Comparing edits to a minibinder against an Aliivibrio DUF1090 protein

The target was a DUF1090 domain-containing protein from Aliivibrio, or possibly one domain of it: MKKKTSRLFFISAMSCSGLLFGLSTAQAAATLDCSTQVGCAQKSCEIEKQISIAEENGNDHKVAGLNIALTEVTTYCTNDDIKGDLREEIEELNEEIAENHSDLIEAKQDQKEDKIKKYQQKIAEKEQKIDDLKKELLRIK

The starting design, and so the first lead, was a 66-residue minibinder: FAAHLVDLDKLTPAQAAKFYAFQNRYEQIMRALERKKGRKGKLRRSAERDLAEFKRDFFEWVRSLQ

Predicted starting complex, target first:
């Protein structure tokens, strides 16, 4: 096994009996689905996904660094803090929508059609974001 | 971030782990900034503060590698 083939076998060598299953293992780790998790559990899941990828790549130092990050999440993250941040983001978006409505009124009075379209689009995007944040907030116990 | 200032091949195992912990911290901050792109609120400013603190901590750590 010479250097020009060692990248393929390097990945395989990370898996015992790796020629048969090495690439499958890397693909399975990359497909870990964290979208069913919420709040702090979702944060931990994303780091664990990165750990699995680093293990499949043989990057032991990255695994160690990611375990430090995982320990910080499991020790200090609270779902109350995450819910607080989501509520604050909703509040900020509502304030921005109020500003956009004032700008829209002015643009309508001035008959500035491009500005009317711009502010209507900004409001619609922020309303959609608020709906998404409210759904996320309801999923966190 | 200025990850190119660090030669990973010359780090001890503990230093390499610290480097990757910095990388994860940076990626989290950049994700927060992107989520708040075009925003001016308290959460955006908090993420900008986190980036400033990250830069301070990272360059202090780089200097300690001597």
């Amino acid at each position: 096994m010479k250097k020009k083939t060692s990248r393929l076998f390097f990945i395989s060598a990370m898996s015992c009996s790796g020629l048969l299953f090495g690439l499958s293992t890397a693909q399975a780790a990359a497909t870990l689905d964290c979208s069913t998790q919420v709040g702090c559990a979702q944060k931990s899941c994303e780091i664990e996904k990165q750990i699995s990828i680093a293990e499949e790549n043989g990057n032991d130092h990255k695994v160690a660094g990611l375990n430090i990050a995982l320990t910080e999440v499991t020790t200090y993250c609270t779902n109350d803090d995450i819910k607080g941040d989501l509520r604050e983001e909703i509040e900020e978006l509502n304030e921005e929508i109020a500003e956009n409505h004032s700008d829209l009124i002015e643009a309508k009075q001035d008959q500035k059609e491009d500005k009317i379209k711009k502010y209507q689009q900004k409001i619609a995007e922020k309303e959609q974001k608020i709906d998404d944040l409210k759904k996320e907030l309801l999923r966190i116990k | 971030f200025a990850a190119h200032l660090v030669d990973l091949d010359k780090l001890t195992p503990a230093q390499a782990a610290k480097f990757y912990a910095f990388q994860n911290r940076y990626e989290q901050i950049m994700r927060a900034l992107e989520r708040k792109k075009g925003r001016k609120g308290k959460l955006r400013r908090s993420a900008e503060r986190d980036l400033a603190e990250f830069k301070r901590d990272f360059f202090e750590w780089v200097r300690s590698l001597q």

All structures and binding effects described here were computed with a model rather than measured.

The site was mostly helical and had two parts. Around target residues Asn59 to Ala69, the binder's first helix lay against the surface through Pro13, Ala16, Ala17, Tyr20, Ala21 and Asn24. Farther along, target Glu88, Glu89, Glu92 and Glu96 formed an acidic patch. The binder met it with Arg35 and Lys36 from the first helix, Arg39 from the following loop, and Lys42 and Leu43 from the second helix.

The first design carried K42Y and was predicted to bind far more weakly than the current lead. Binder Lys42 had rested against target Glu88 and formed a salt bridge with it, while its backbone hydrogen-bonded to target Glu92. The variant could not be placed reliably on the target. Tyrosine keeps the backbone but not the positive charge, so losing the salt bridge was a plausible cause.

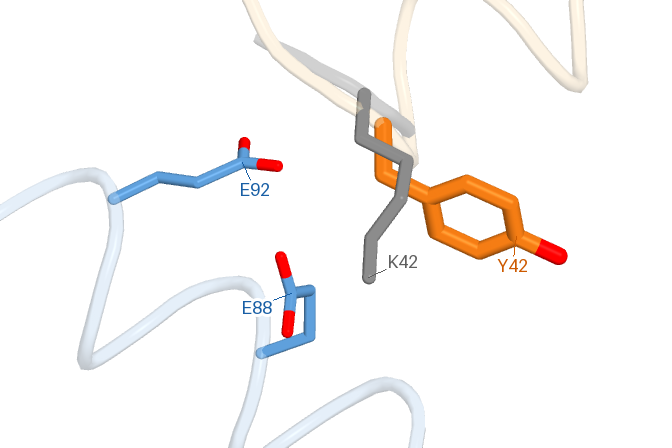
K42Y laid onto the earlier pose, with the old side chain gray, the new one orange, and target Glu88 and Glu92 blue. These views use one predicted model apiece and draw its polar contacts as dashes; only those that persist from model to model count as bonds in the text.

Upon N24T, the complex was predicted to form less readily. Binder Asn24 had packed against target Leu66 and Ala69, and with threonine the model found no dependable arrangement. Threonine branches close to the backbone, which may have suited both the helix and the shape of this surface poorly.

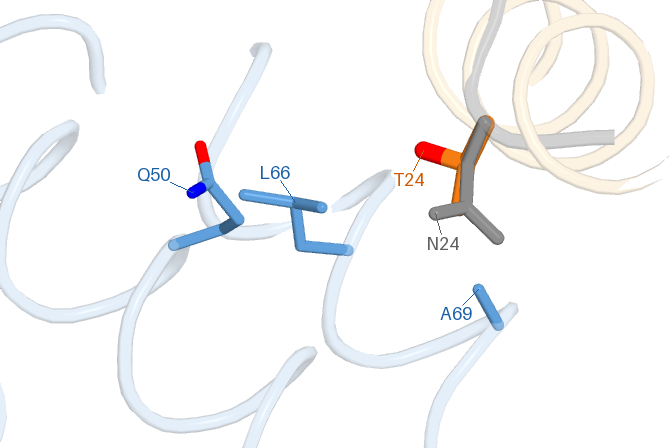
N24T beside target Gln50, Leu66 and Ala69.

Y20K made the binder far worse at binding in the model. Binder Tyr20 had hydrogen-bonded to target Asn59 and lain against Asn59, His61 and Lys62. The variant's position was uncertain, but exchanging a broad ring for a flexible, positive chain near target Lys62 could have both removed packing and added repulsion.

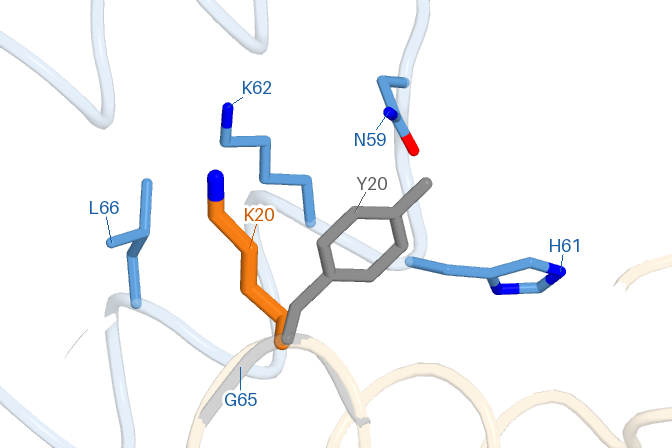
Y20K laid onto the earlier pose, near target Asn59, His61 and Lys62.

Modeling suggested that, upon A21H, the binder lost a great deal of affinity. Binder Ala21 had fitted against target Gly65 and Ile68, and no trustworthy pose emerged with histidine. Glycine lets a neighboring helix approach closely, so there was probably too little room for a ring.

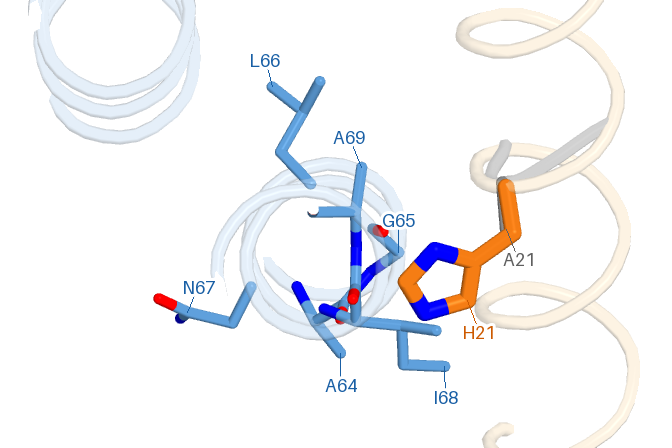
A21H laid onto the earlier pose, facing target residues Ala64 to Ala69.

Set against the current lead, the E27S variant was predicted to bind far more weakly. Binder Glu27, in the first helix, had only grazed target Gln50, and the variant had no well-defined placement. So slight a contact did not explain so large a loss.

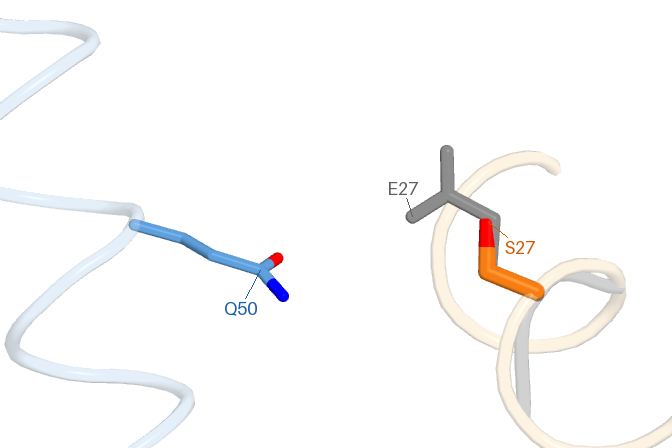
E27S laid onto the earlier pose, near target Gln50.

With N24D, the modeled complex formed less readily, and its geometry was uncertain. Aspartate is nearly the same shape as asparagine, which pointed to charge as a likely problem. A carboxylate would be costly to shield from water against target Leu66 and Ala69, where binder Asn24 had sat.

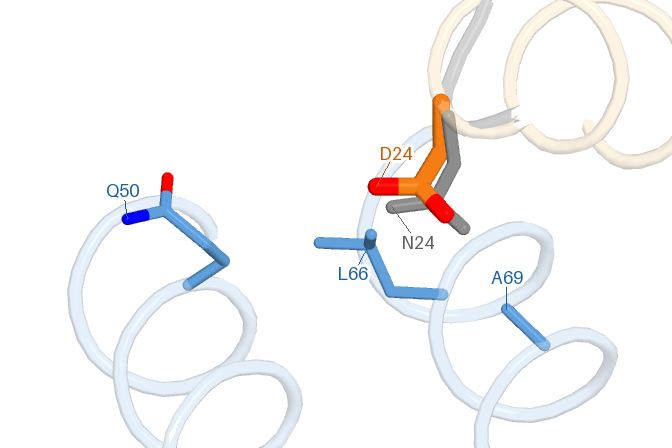
N24D beside target Gln50, Leu66 and Ala69.

R39N was predicted to make the design bind the target far worse, so the starting design remained the current lead. From its loop, binder Arg39 had formed salt bridges with target Glu89, Glu92 and Glu96 and had leaned on Leu93 and Glu96. The model could not settle on a position for the variant. Asparagine is short and neutral, and it probably lacked both the reach and the charge to engage this cluster of glutamates.

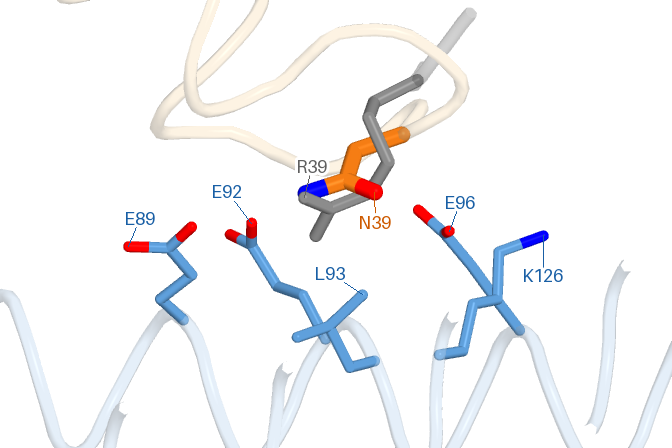
R39N near target Glu89, Glu92, Leu93 and Glu96.

Modeling suggested that, upon K36Y, the binder gained a great deal of affinity, and this design became the current lead. Binder Lys36 had formed a salt bridge with target Glu89, whereas Tyr36 packed against the same residue. Exposed salt bridges often contribute little because water competes for both charges. With binder Arg35 and Arg39 already paired to that glutamate, a ring covering its side chain may have been worth more than another positive charge.

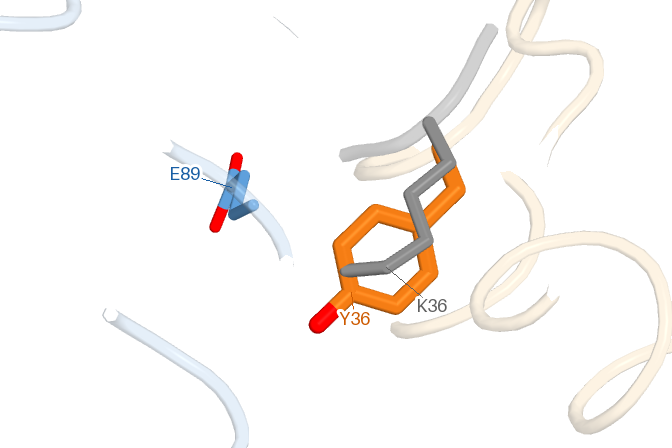
K36Y beside target Glu89.

The A32R variant and the current lead, both carrying Tyr36, were predicted to bind about equally well, and the edit was not kept. Neither alanine nor arginine at this position in the first helix held a lasting contact with the target, although the binder's placement shifted. An added positive charge seemed to offer little without a partner to pair with.

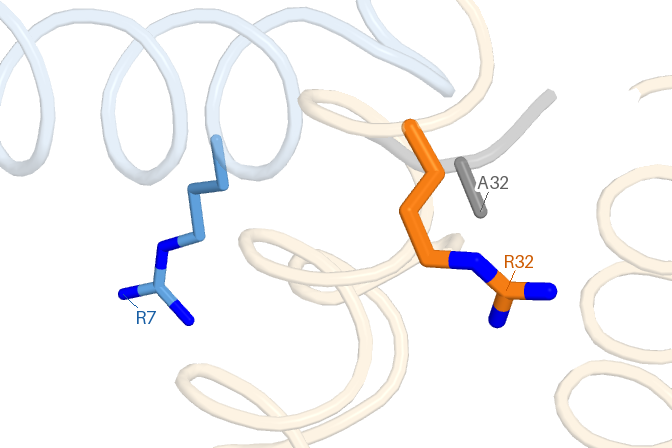
A32R shown with target Arg7.

Upon N24Y, the complex was predicted to form more readily, and the design with both Tyr24 and Tyr36 became the current lead. Binder Tyr24 kept the asparagine's contacts with target Leu66 and Ala69 and also reached Ile47 and Gln50. The binder moved on the target, and its Tyr20 stopped packing against target Asn59 while retaining the hydrogen bond. A large, uncharged ring probably covered this mostly hydrophobic surface in a way that asparagine, threonine and aspartate were all too short to match.

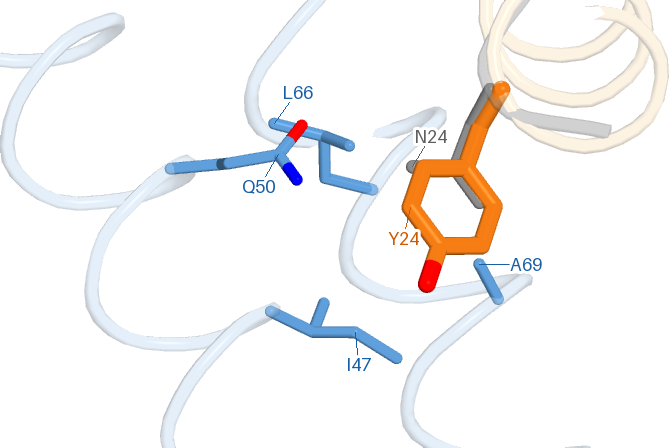
N24Y among target Ile47, Gln50, Leu66 and Ala69.

S46R made no appreciable difference to predicted binding and was left out. Binder Ser46, in the second helix, had made no consistent contact, whereas Arg46 formed a salt bridge with target Asp85 in a shifted pose. The new pair may have been too exposed to repay the cost of holding a long side chain still. An extra contact in a model does not always mean a better design.

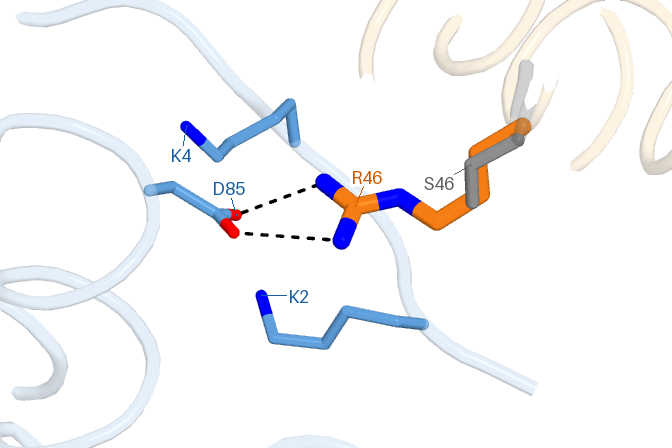
S46R shown with target Lys2, Lys4 and Asp85.

In the model, the binder roughly retained its affinity upon F22L, and the current lead stood. Position 22 lay in the first helix, but neither phenylalanine nor leucine there stayed in touch with the target. Although the pose changed, one hydrophobic side chain apparently served as well as the other away from the interface.

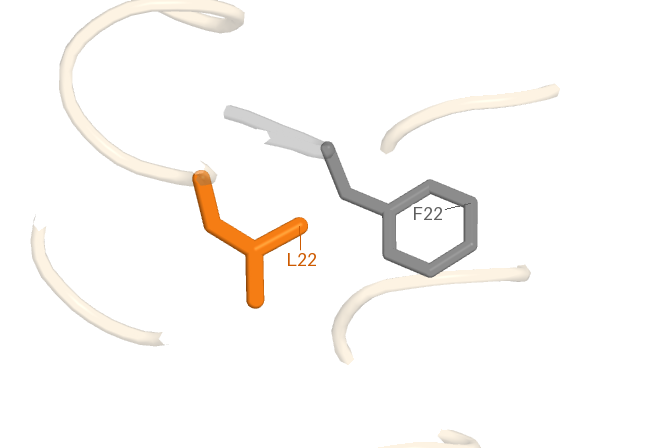
F22L, with no target residue close enough to be drawn.

Compared with the current lead, the Y20Q variant was expected to bind more weakly. Binder Gln20 still lay against target His61 and Lys62, but the hydrogen bond to Asn59 was gone, and binder Pro13 lost its contact with target His61. Glutamine is neutral, so charge repulsion could not account for both this result and that of Y20K. Together they suggested that the position depended on tyrosine's flat ring and the reach of its hydroxyl group.

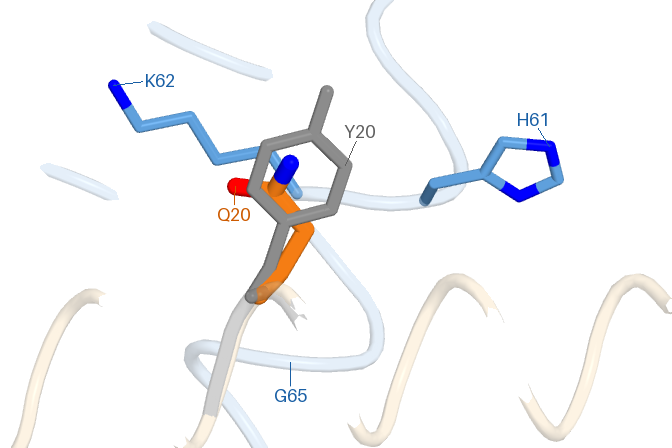
Y20Q with the old binder laid onto the new pose, near target His61, Lys62 and Gly65.

Upon A14G, the computed complex formed about as readily as before, and alanine stayed. Neither residue at this position in the binder's first helix engaged the target in a sustained way. Glycine tends to loosen a helix, but any such cost did not show here.

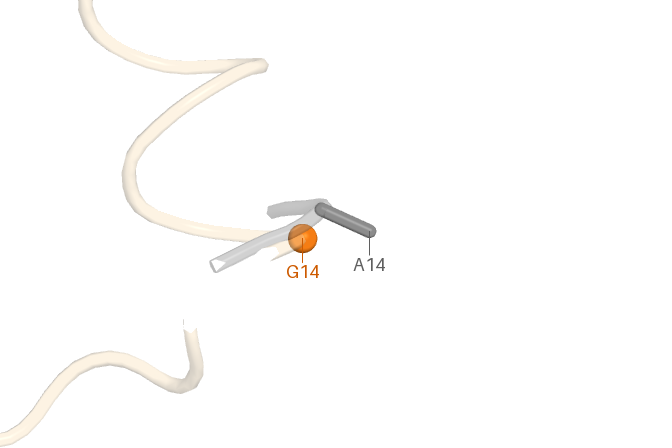
A14G, with no target residue near enough to appear.

R31K left predicted binding essentially unchanged and was not carried forward. Binder Arg31, also in the first helix, had no regular partner on the target, and Lys31 found none. The edit kept a long, positive side chain outside the interface, which probably explained its lack of effect.

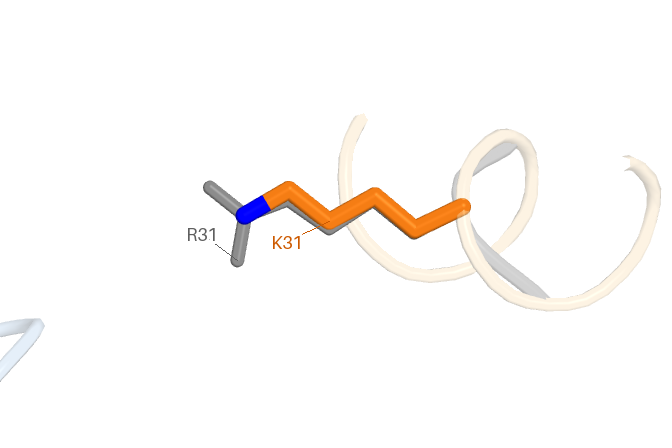
R31K with the old binder laid onto the new pose and no target residue within drawing range.

Modeling indicated that, upon E27D, the binder kept about the same affinity, so the current lead was unchanged. The shorter Asp27 gave up the faint contact that binder Glu27 had made with target Gln50, and the pose shifted. Alongside E27S, this hinted that the negative charge mattered more than the contact. The two edits were made on different leads, however, and the contacts did not reveal what the charge might do.

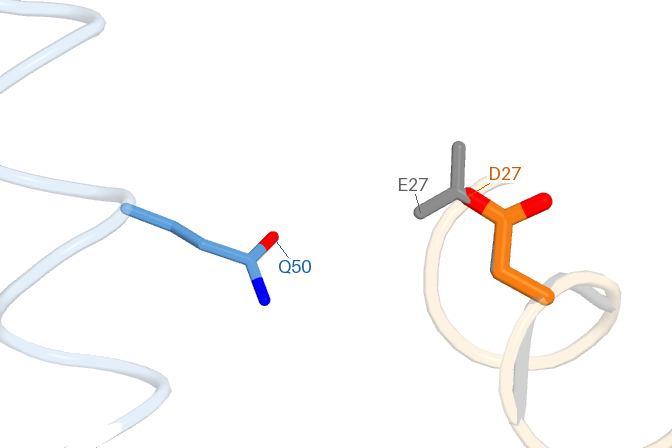
E27D near target Gln50.

The R35K variant was predicted to bind about as well as the current lead and did not replace it. Binder Arg35 had formed a salt bridge with target Glu89 while sitting close to the like charge of target Lys129. Lys35 only brushed Glu89, and the salt bridge between binder Lys42 and target Glu88 also disappeared. Relief from repulsion may have offset these losses. The result also cautioned against blaming the large effect of K42Y on its lost salt bridge alone.

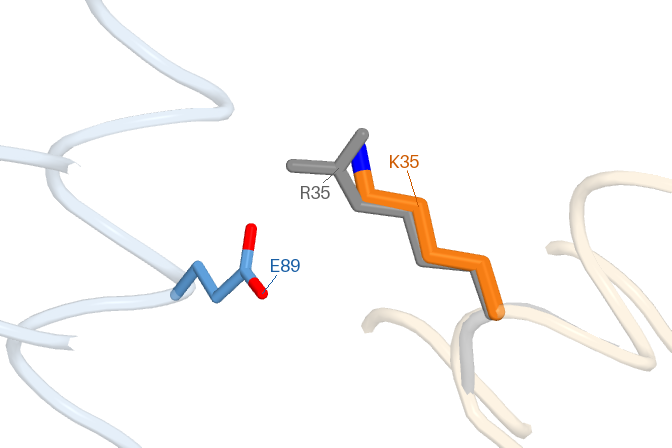
R35K with the old binder laid onto the new pose, near target Glu89.

With R39K, the modeled complex formed about as readily, and arginine was retained. In the current lead, binder Arg39 paired with target Glu89, Glu92 and Glu96, hydrogen-bonded to the backbone of Glu89 and rested on Leu93. Lys39 kept only the salt bridge to Glu96, and binder Leu43 no longer packed against target Glu92. Given the large predicted loss with asparagine on the earlier lead, a long, positive side chain seemed to matter more here than arginine's full network.

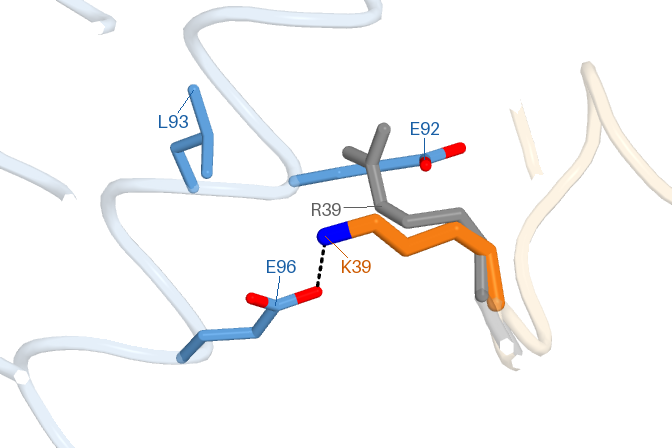
R39K with the old binder laid onto the new pose, near target Glu92, Leu93 and Glu96.

The best design of the series carried K36Y and N24Y, had a confidently modeled interface, and was predicted to bind far better than the start: FAAHLVDLDKLTPAQAAKFYAFQYRYEQIMRALERYKGRKGKLRRSAERDLAEFKRDFFEWVRSLQ

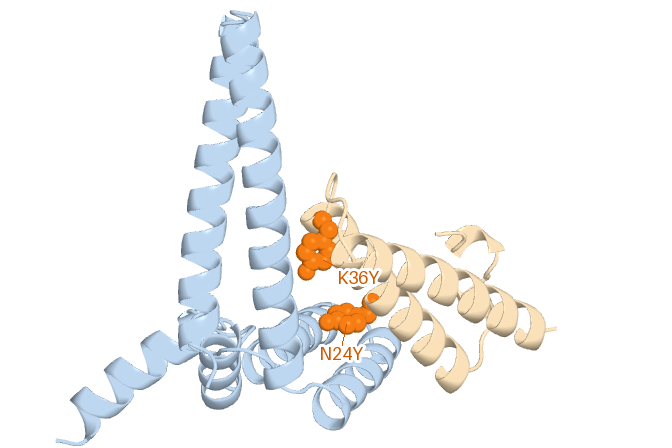
The whole final complex, with the target pale blue, the binder pale orange, and the side chains from N24Y and K36Y as orange spheres.

On the first part of the site, the predictions favored a binder helix that combined aromatic and small side chains. They preferred tyrosine at binder position 20, lying against target His61 and Lys62 and hydrogen-bonding to Asn59, and tyrosine at 24, spanning target Ile47, Gln50, Leu66 and Ala69. Between them, alanine at 21 suited the close approach to target Gly65 and Ile68. Binder Pro13, Ala16 and Ala17 completed this face against target His61 and Ala64, though they were never varied.

At the acidic patch, the predictions favored arginine or lysine at binder positions 35 and 39, lysine at 42 beside target Glu88, and tyrosine over lysine at 36 against target Glu89. Binder Leu43, also never varied, added packing and a backbone hydrogen bond to target Glu92. Further positive charge at binder position 32 or 46 brought no predicted gain. The choices the model disfavored were lysine or glutamine at 20, the bulk of histidine at 21, threonine or aspartate at 24, serine in place of an acidic residue at 27, and the uncharged replacements asparagine at 39 and tyrosine at 42.